Student: The target is the Insertion element IS402-like domain-containing protein from Bacilli.

Target sequence: MNYPSNPSRHQFELIRPDLEAARQSTRPRKYDLYDLFCAVAYVLKTGCQWRQLPADFPNWQSVYYYYRVWSEEQIIDEPSILDKCLKKLSLPYGKNNHARLKHLS

Starting nanobody: EVQLVESGGGLVQPGGSLTLSCAASGFTLDGFIMAWYRQAPGKKRELVAYIFDDGDPLYMKSVKGRFTISRDNAKNSVYLQMNSLRAEDTAVYYCAADNPDTGQLYWGQGTLVTVSS

The predicted pose of the binder on its target:
Amino acid sequence: MNYPSNPSRHQFELIRPDLEAARQSTRPRKYDLYDLFCAVAYVLKTGCQWRQLPADFPNWQSVYYYYRVWSEEQIIDEPSILDKCLKKLSLPYGKNNHARLKHLS
Amino acid sequence: EVQLVESGGGLVQPGGSLTLSCAASGFTLDGFIMAWYRQAPGKKRELVAYIFDDGDPLYMKSVKGRFTISRDNAKNSVYLQMNSLRAEDTAVYYCAADNPDTGQLYWGQGTLVTVSS
């Protein structure tokens, strides 16, 4: 997939270890972690509904699970793993929608 | 009135089993991701397991192979079978219903599970 919301694969390698470490599900992972992150980035940039993800992304339920895991705060008053990763990549376009999605429907 | 009501909690010895139930009223489970969370004293609430609308489950590593989540949309209910219980599983267990596209998020009141000799 080649959407404007995608980080480059080189950029993604900067955050892959943090995203891998956050995974708590039983497994096996069906989807490339890059594709999952690209889907999250797409929703954050566009504000689309999770069920409206384009069909060439991983299924929306898997994407939403990873969004929840990555966006949950592990320590009170500290940024989530997702917040830290977006900062490392200097991707400002997702912050407004991420904040909106966390606090509103 | 929307409600999620958990039941089946209690005191059990290590290695024992319990089945938790969660009955929904005031809405139907269709379209909802159903989940079990737990909160041990002094800790934040943590996810235990998800079950998607299509019945596909996901488990946290701490419960893999010991817990089984299931849903029965016809009975408007979700279940958590807990086997090989350990003291670390002691917590209040909460049922949750999440529809991320509508923003509906409902919580039950919790049922206490105590694993102790």

Every structure and binding outcome here is computed rather than measured.

The first candidate is L58F in CDR2, numbering sequentially along each chain. Good idea or bad idea for binding?

Tutor: L58 has no contacts to cite, since the starting design cannot be placed reliably on the target. Bad idea here; predicted binding drops. The mutant has no dependable placement either, so contacts cannot explain why. The starting design remains the parent, the best so far.

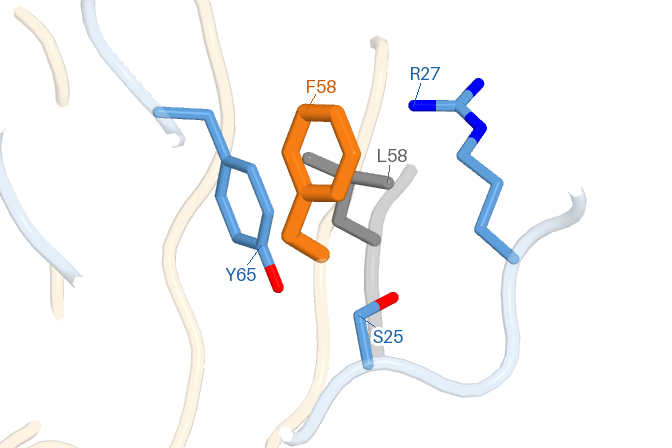
L58F with target S25, R27 and Y65, showing the old side chain in gray, the new in orange and target residues in blue. Throughout, dashed lines are the polar contacts of just the one model drawn; some don't hold up in repeat predictions, and the text doesn't count them.

Student: Predict the outcome of G103T, at a CDR3 glycine with no established contacts, on complex formation.

Tutor: Complex formation is predicted to be favoured, and this becomes the parent. T103 makes a backbone hydrogen bond to target R68. Threonine is less flexible than glycine, so it may steady the loop in a shape that suits this bond.

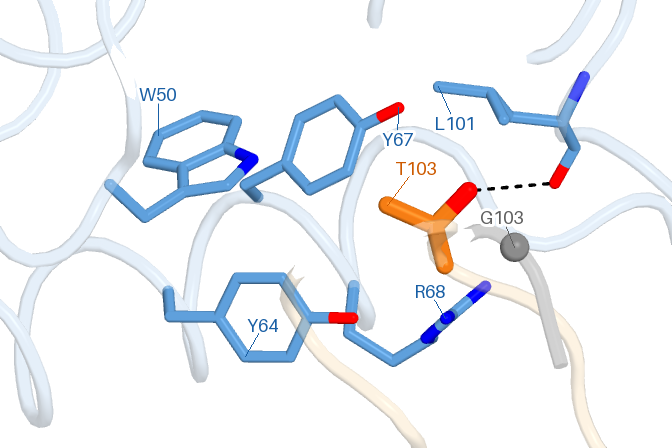
G103T with target W50, Y64, Y67 and R68, the old binder laid onto the new pose.

Student: In CDR2, D56 forms a salt bridge with target R27. Is D56N an upgrade?

Tutor: Yes, a predicted upgrade, and it carries forward. Binder N56 and D54 both gain hydrogen bonds to target Q61, while P57 loses its backbone bond to target R27. A neutral amide can both donate and accept hydrogen bonds, which probably suits the glutamine, and it may ease repulsion within this acidic loop.

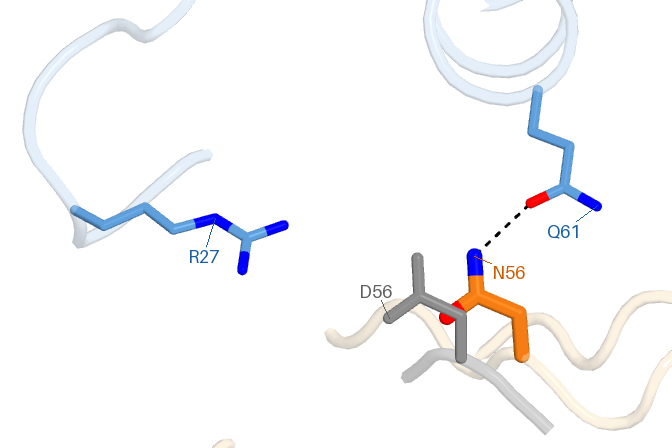
D56N with target R27 and Q61.

Student: N56 now bonds to target Q61, and D101 in CDR3 forms a salt bridge with target R51. Would N56P+D101A hurt how this binder sticks?

Tutor: Yes, it's predicted to hurt. Neither new residue keeps a lasting contact, although binder D54 pairs with target R51 and binder Q104 meets target L104. Proline lacks the side-chain amide and could distort CDR2, but the two mutations' effects are not separated.

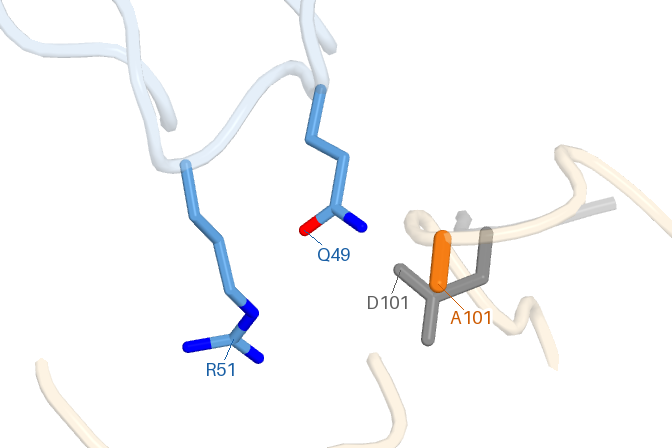
D101A with target Q49 and R51.

Student: How about I33V+Y50D+Y59H+D101T: good idea or bad?

Tutor: In the parent, CDR1's I33 rests against target Y64, and CDR2's Y50 against target Y64, Y65 and R68. Y59 grazes target Q24, and D101 pairs with target R51. Bad idea; predicted binding drops sharply, and no reliable docking remains. Putting a small, charged aspartate against the target's tyrosines is a plausible cause, though any of the four mutations could contribute.

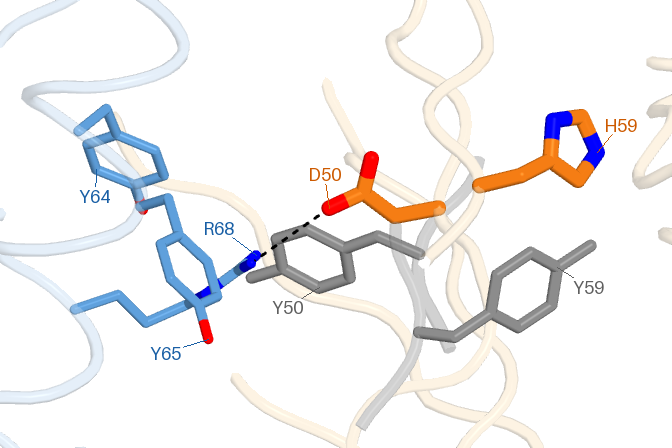
Y50D and Y59H with target Y64, Y65 and R68.

Student: What does I33Y+P57T do to complex formation? I33 lies against target Y64, while P57 in CDR2 has no regular partner.

Tutor: Complex formation is predicted to be disfavoured. Y33 still meets target Y64 and adds a hydrogen bond to target Q61, while T57 stays unengaged. However, binder G31 loses its backbone bond to target R51, Y50 leaves target R68, and K44 leaves target Q74. The larger ring may push its neighbours out of place.

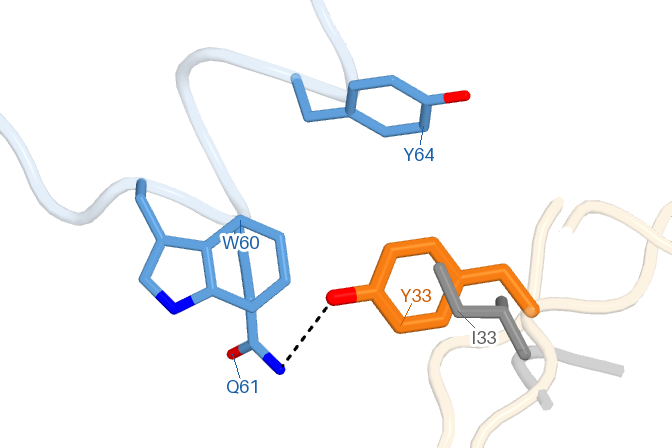
I33Y with target W60, Q61 and Y64.

Student: CDR2's D53 has a salt bridge to target R51. Is D53E an upgrade?

Tutor: No, more of a sidegrade in the prediction, so the parent stays. The longer E53 keeps the charge but holds no consistent contact. That bridge seems dispensable here, perhaps because binder D101 also pairs with the same arginine.

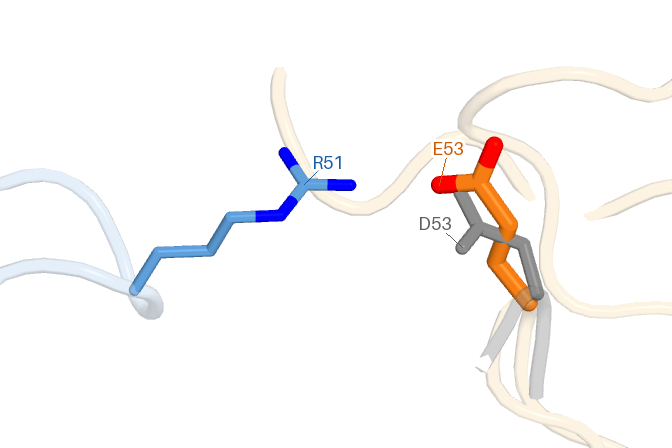
D53E with target R51.

Student: Would L29I+L58F hurt? L29 in CDR1 has no stable contact, and L58 sits against target Y65.

Tutor: No, likely no real effect, and neither mutation is kept. I29 remains unengaged, while F58 spreads over target Q61, S62 and Y65, and binder F52 gains target Y64. Meanwhile P100 loses target W60, and T103 loses its bond to target R68. Gains in CDR2 may be offset by losses in CDR3.

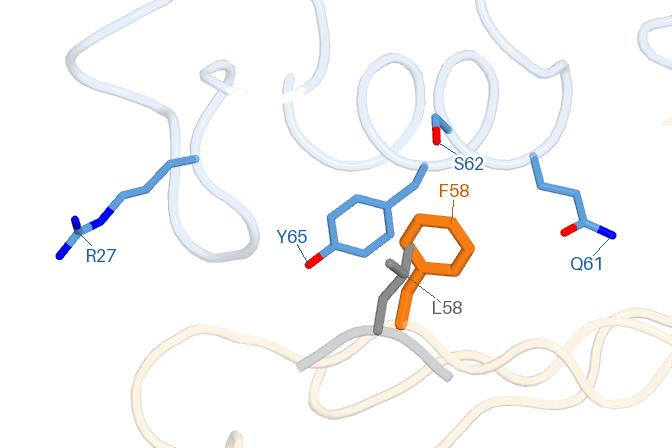
L58F with target R27, Q61, S62 and Y65.

Student: And D98P+D101G, both in CDR3: good idea or bad?

Tutor: D98 presses against target Y64, hydrogen-bonds to it and forms a salt bridge with target R68, while D101 pairs with target R51. Bad idea; modelled binding falls steeply, and the binder no longer settles convincingly on the target. Both carboxylates disappear, and proline and glycine may also reshape the loop. Losing the well-connected D98 is the stronger suspect, but it is not isolated.

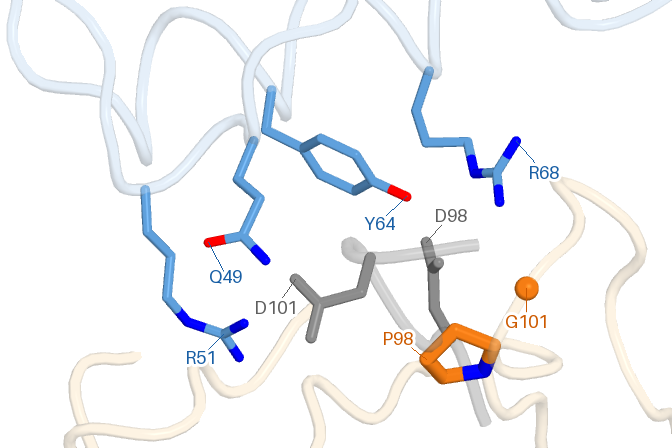
D98P+D101G laid onto the parent's pose, with target Q49, R51, Y64 and R68.

Student: Predict the outcome of N56L, replacing the asparagine that hydrogen-bonds to target Q61.

Tutor: The complex is predicted to form less readily. L56 only brushes target Q61. Leucine is similar in size to asparagine, but its side chain cannot hydrogen-bond. Together with the aspartate comparison, this suggests that the position prefers a neutral, polar group.

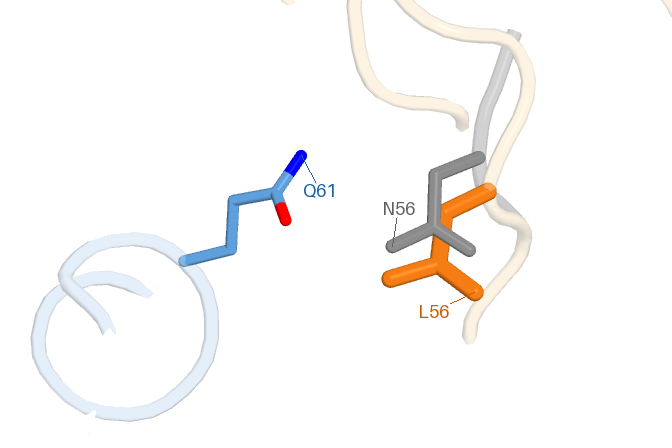
N56L with target Q61.

Student: Is L58F alone an upgrade on this parent, where L58 contacts target Y65?

Tutor: No, a predicted sidegrade, and it is set aside. F58 covers target R27, Q61, S62 and Y65. Binder N56 adds a hydrogen bond to target R27, and D101 settles against target Q49 and R51. Yet binder T103 and L105 both lose their hold on target R68, which may cancel those gains.

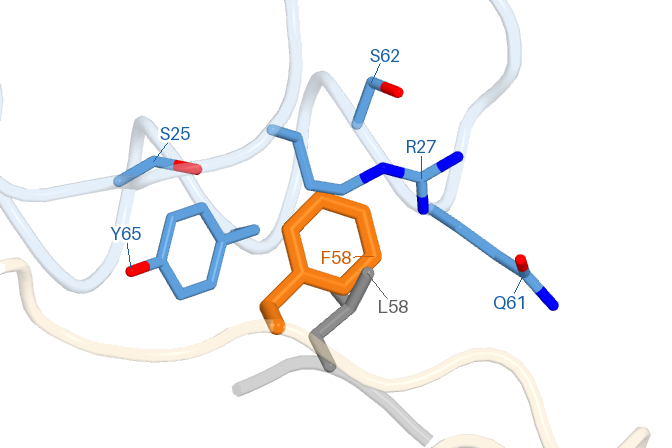
L58F with target S25, R27, Q61, S62 and Y65.

Student: Would P57T+L58F+P100V+Q104K hurt how the binder sticks?

Tutor: Beforehand, P57 has no regular partner and L58 meets target Y65. In CDR3, P100 lies on target W60 and Y64, and Q104 skims target R68. No, it's expected to help, actually, and all four carry forward. F58 covers target Q61, S62 and Y65, while V100 adds target W50 to proline's contacts. T57 remains unengaged and K104 marginal. Broader packing on the target's aromatic surface is a reasonable explanation, but no single mutation can take the credit.

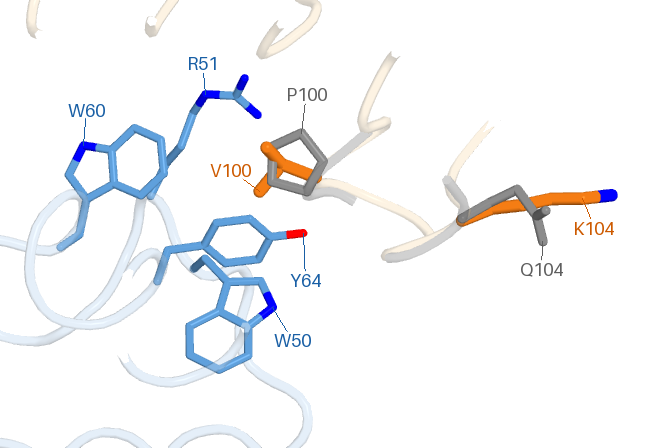
P100V and Q104K with target W50, R51, W60 and Y64.

Student: N56D+T103G restores two starting residues. Good idea or bad?

Tutor: Here N56 touches and hydrogen-bonds to target Q61, while T103 nestles against target W50 and Y67 and has its backbone bond to target R68. Bad idea; computed binding drops. D56 regains the salt bridge to target R27, but G103 scarcely reaches target R68, and binder Y59 loses a backbone bond to target Y65. This agrees with the earlier single mutations: the bridge apparently cannot replace what the amide and threonine supply.

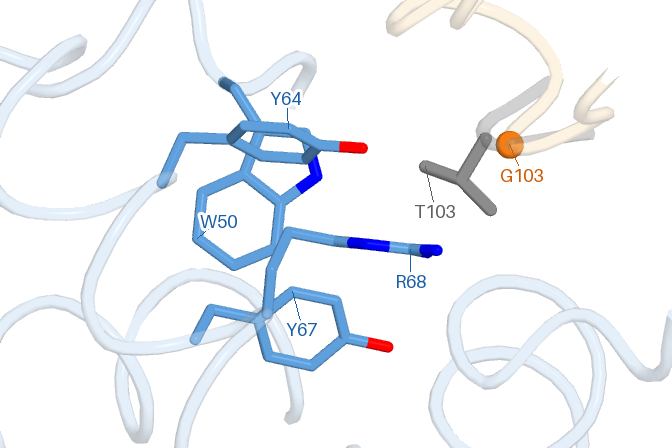
T103G with target W50, Y64, Y67 and R68.

Student: Predict the effect of I33P+D53E. I33 lies against target Y64, and in this parent D53 has no persistent contact.

Tutor: Complex formation is predicted to be favoured, making this the parent. E53 forms a salt bridge with target R51, which P33 lightly touches. Binder F52 gains target Y64, V100 trades target W60 for R51, and Y50 loses target R68. Since D53E alone makes little difference on an earlier parent, its extra reach may be useful only alongside P33 or the intervening mutations.

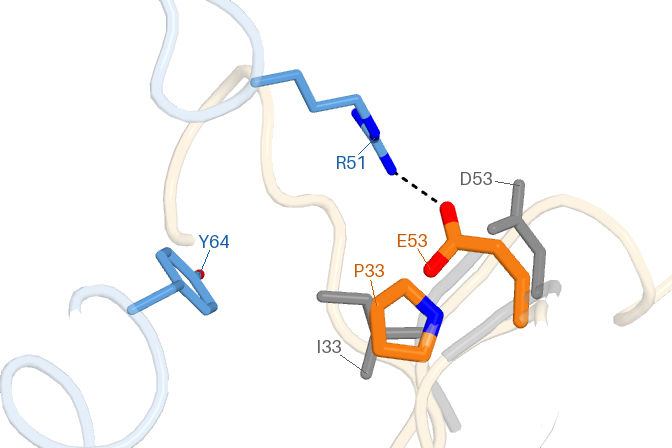
I33P+D53E with target R51 and Y64.

Student: K104 only skims target R68. Is K104E an upgrade?

Tutor: No, the model suggests a sidegrade, so K104 stays. Reversing the charge might seem attractive beside an arginine, but E104 makes equally faint contact. The position is probably too peripheral for its charge to matter much.

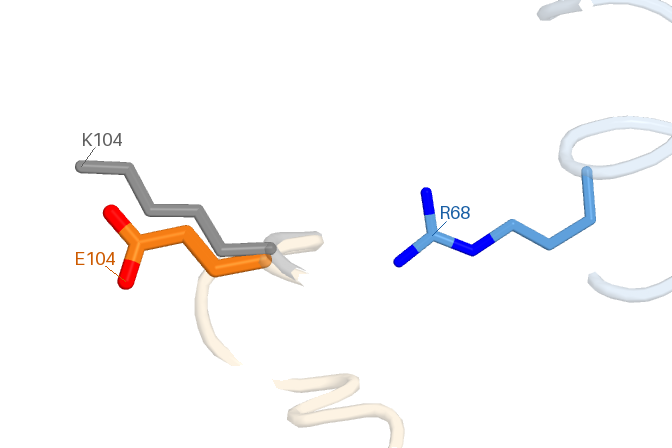
K104E with target R68.

Student: V100 fits against target W50, R51 and Y64. Would V100F hurt?

Tutor: Yes, it's predicted to hurt. F100 keeps those partners and adds target W60, while binder K61 and W107 reach target T26 and E73, respectively. D101 loses its salt bridge to target R51. The bulky ring may shift the fit unfavourably, though the contacts alone do not settle the cause.

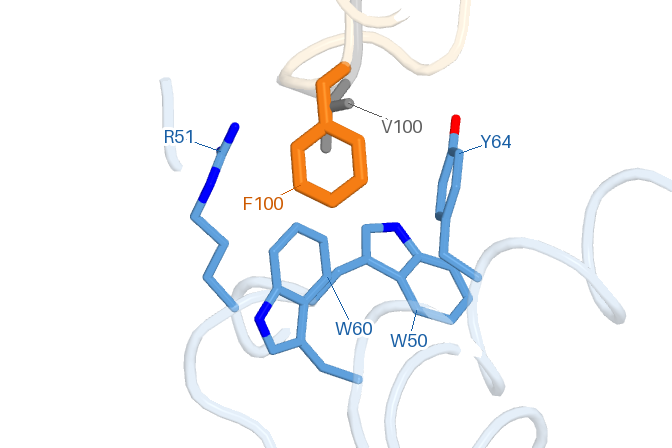
V100F with target W50, R51, W60 and Y64, the old binder laid onto the new pose.

Student: D101L replaces the aspartate paired with target R51. Good idea or bad?

Tutor: Neither, really. Predicted binding holds steady, and the parent stays. L101 just grazes target Q49 and R51. In the framework, Y37 meets target E73, and K44 pairs with target E72 while approaching the like-charged target K84. These shifts may compensate, or binder E53 may suffice for the arginine. Either way, losing D101's bridge is a doubtful explanation for the earlier setbacks.

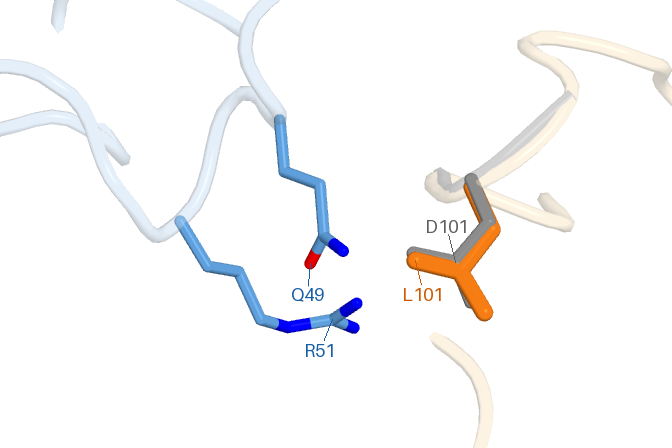
D101L with target Q49 and R51.

Student: Which design comes out best overall?

Tutor: The one carrying I33P+D53E+D56N+P57T+L58F+P100V+G103T+Q104K. Its predicted binding is far better than the start's, with moderate confidence in the modelled interface.

Final sequence: EVQLVESGGGLVQPGGSLTLSCAASGFTLDGFPMAWYRQAPGKKRELVAYIFEDGNTFYMKSVKGRFTISRDNAKNSVYLQMNSLRAEDTAVYYCAADNVDTTKLYWGQGTLVTVSS

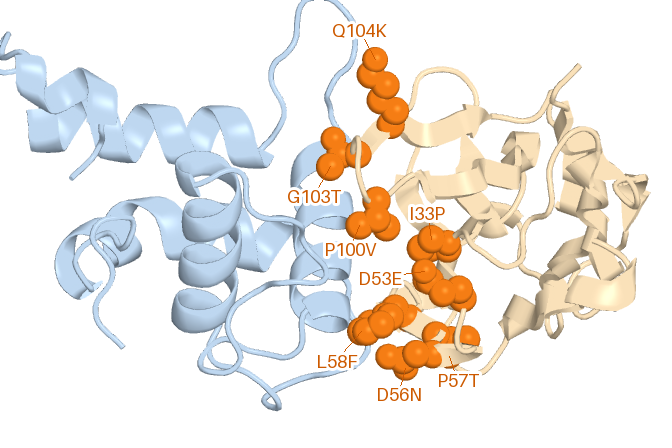
The whole final complex, with the target pale blue, the binder pale orange and side chains that differ from the start as orange spheres.

Student: So what does this target want from a binder?

Tutor: The predictions favour covering its aromatic surface while giving nearby polar groups partners. Binder aromatics Y50, F52 and F58 lie along the helical stretch bearing target W60, Q61, Y64 and Y65. Compact V100 and T103 meet target W50, and acidic D98 engages target Y64 and R68. Single mutations most clearly support threonine at binder position 103 and a neutral amide at 56, facing target Q61.

Binder E53 and D101 offer negative charge to target R51, although D101 appears replaceable. Framework Y37, K44 and L47 add contacts around target E72 and E73, while charge at binder position 104 seems unimportant.

In the binder, the predictions disfavour phenylalanine at 100, leucine or aspartate at 56, and glycine at 103. On evidence from combined mutations only, they also argue against tyrosine at 33 and against giving up Y50 or D98.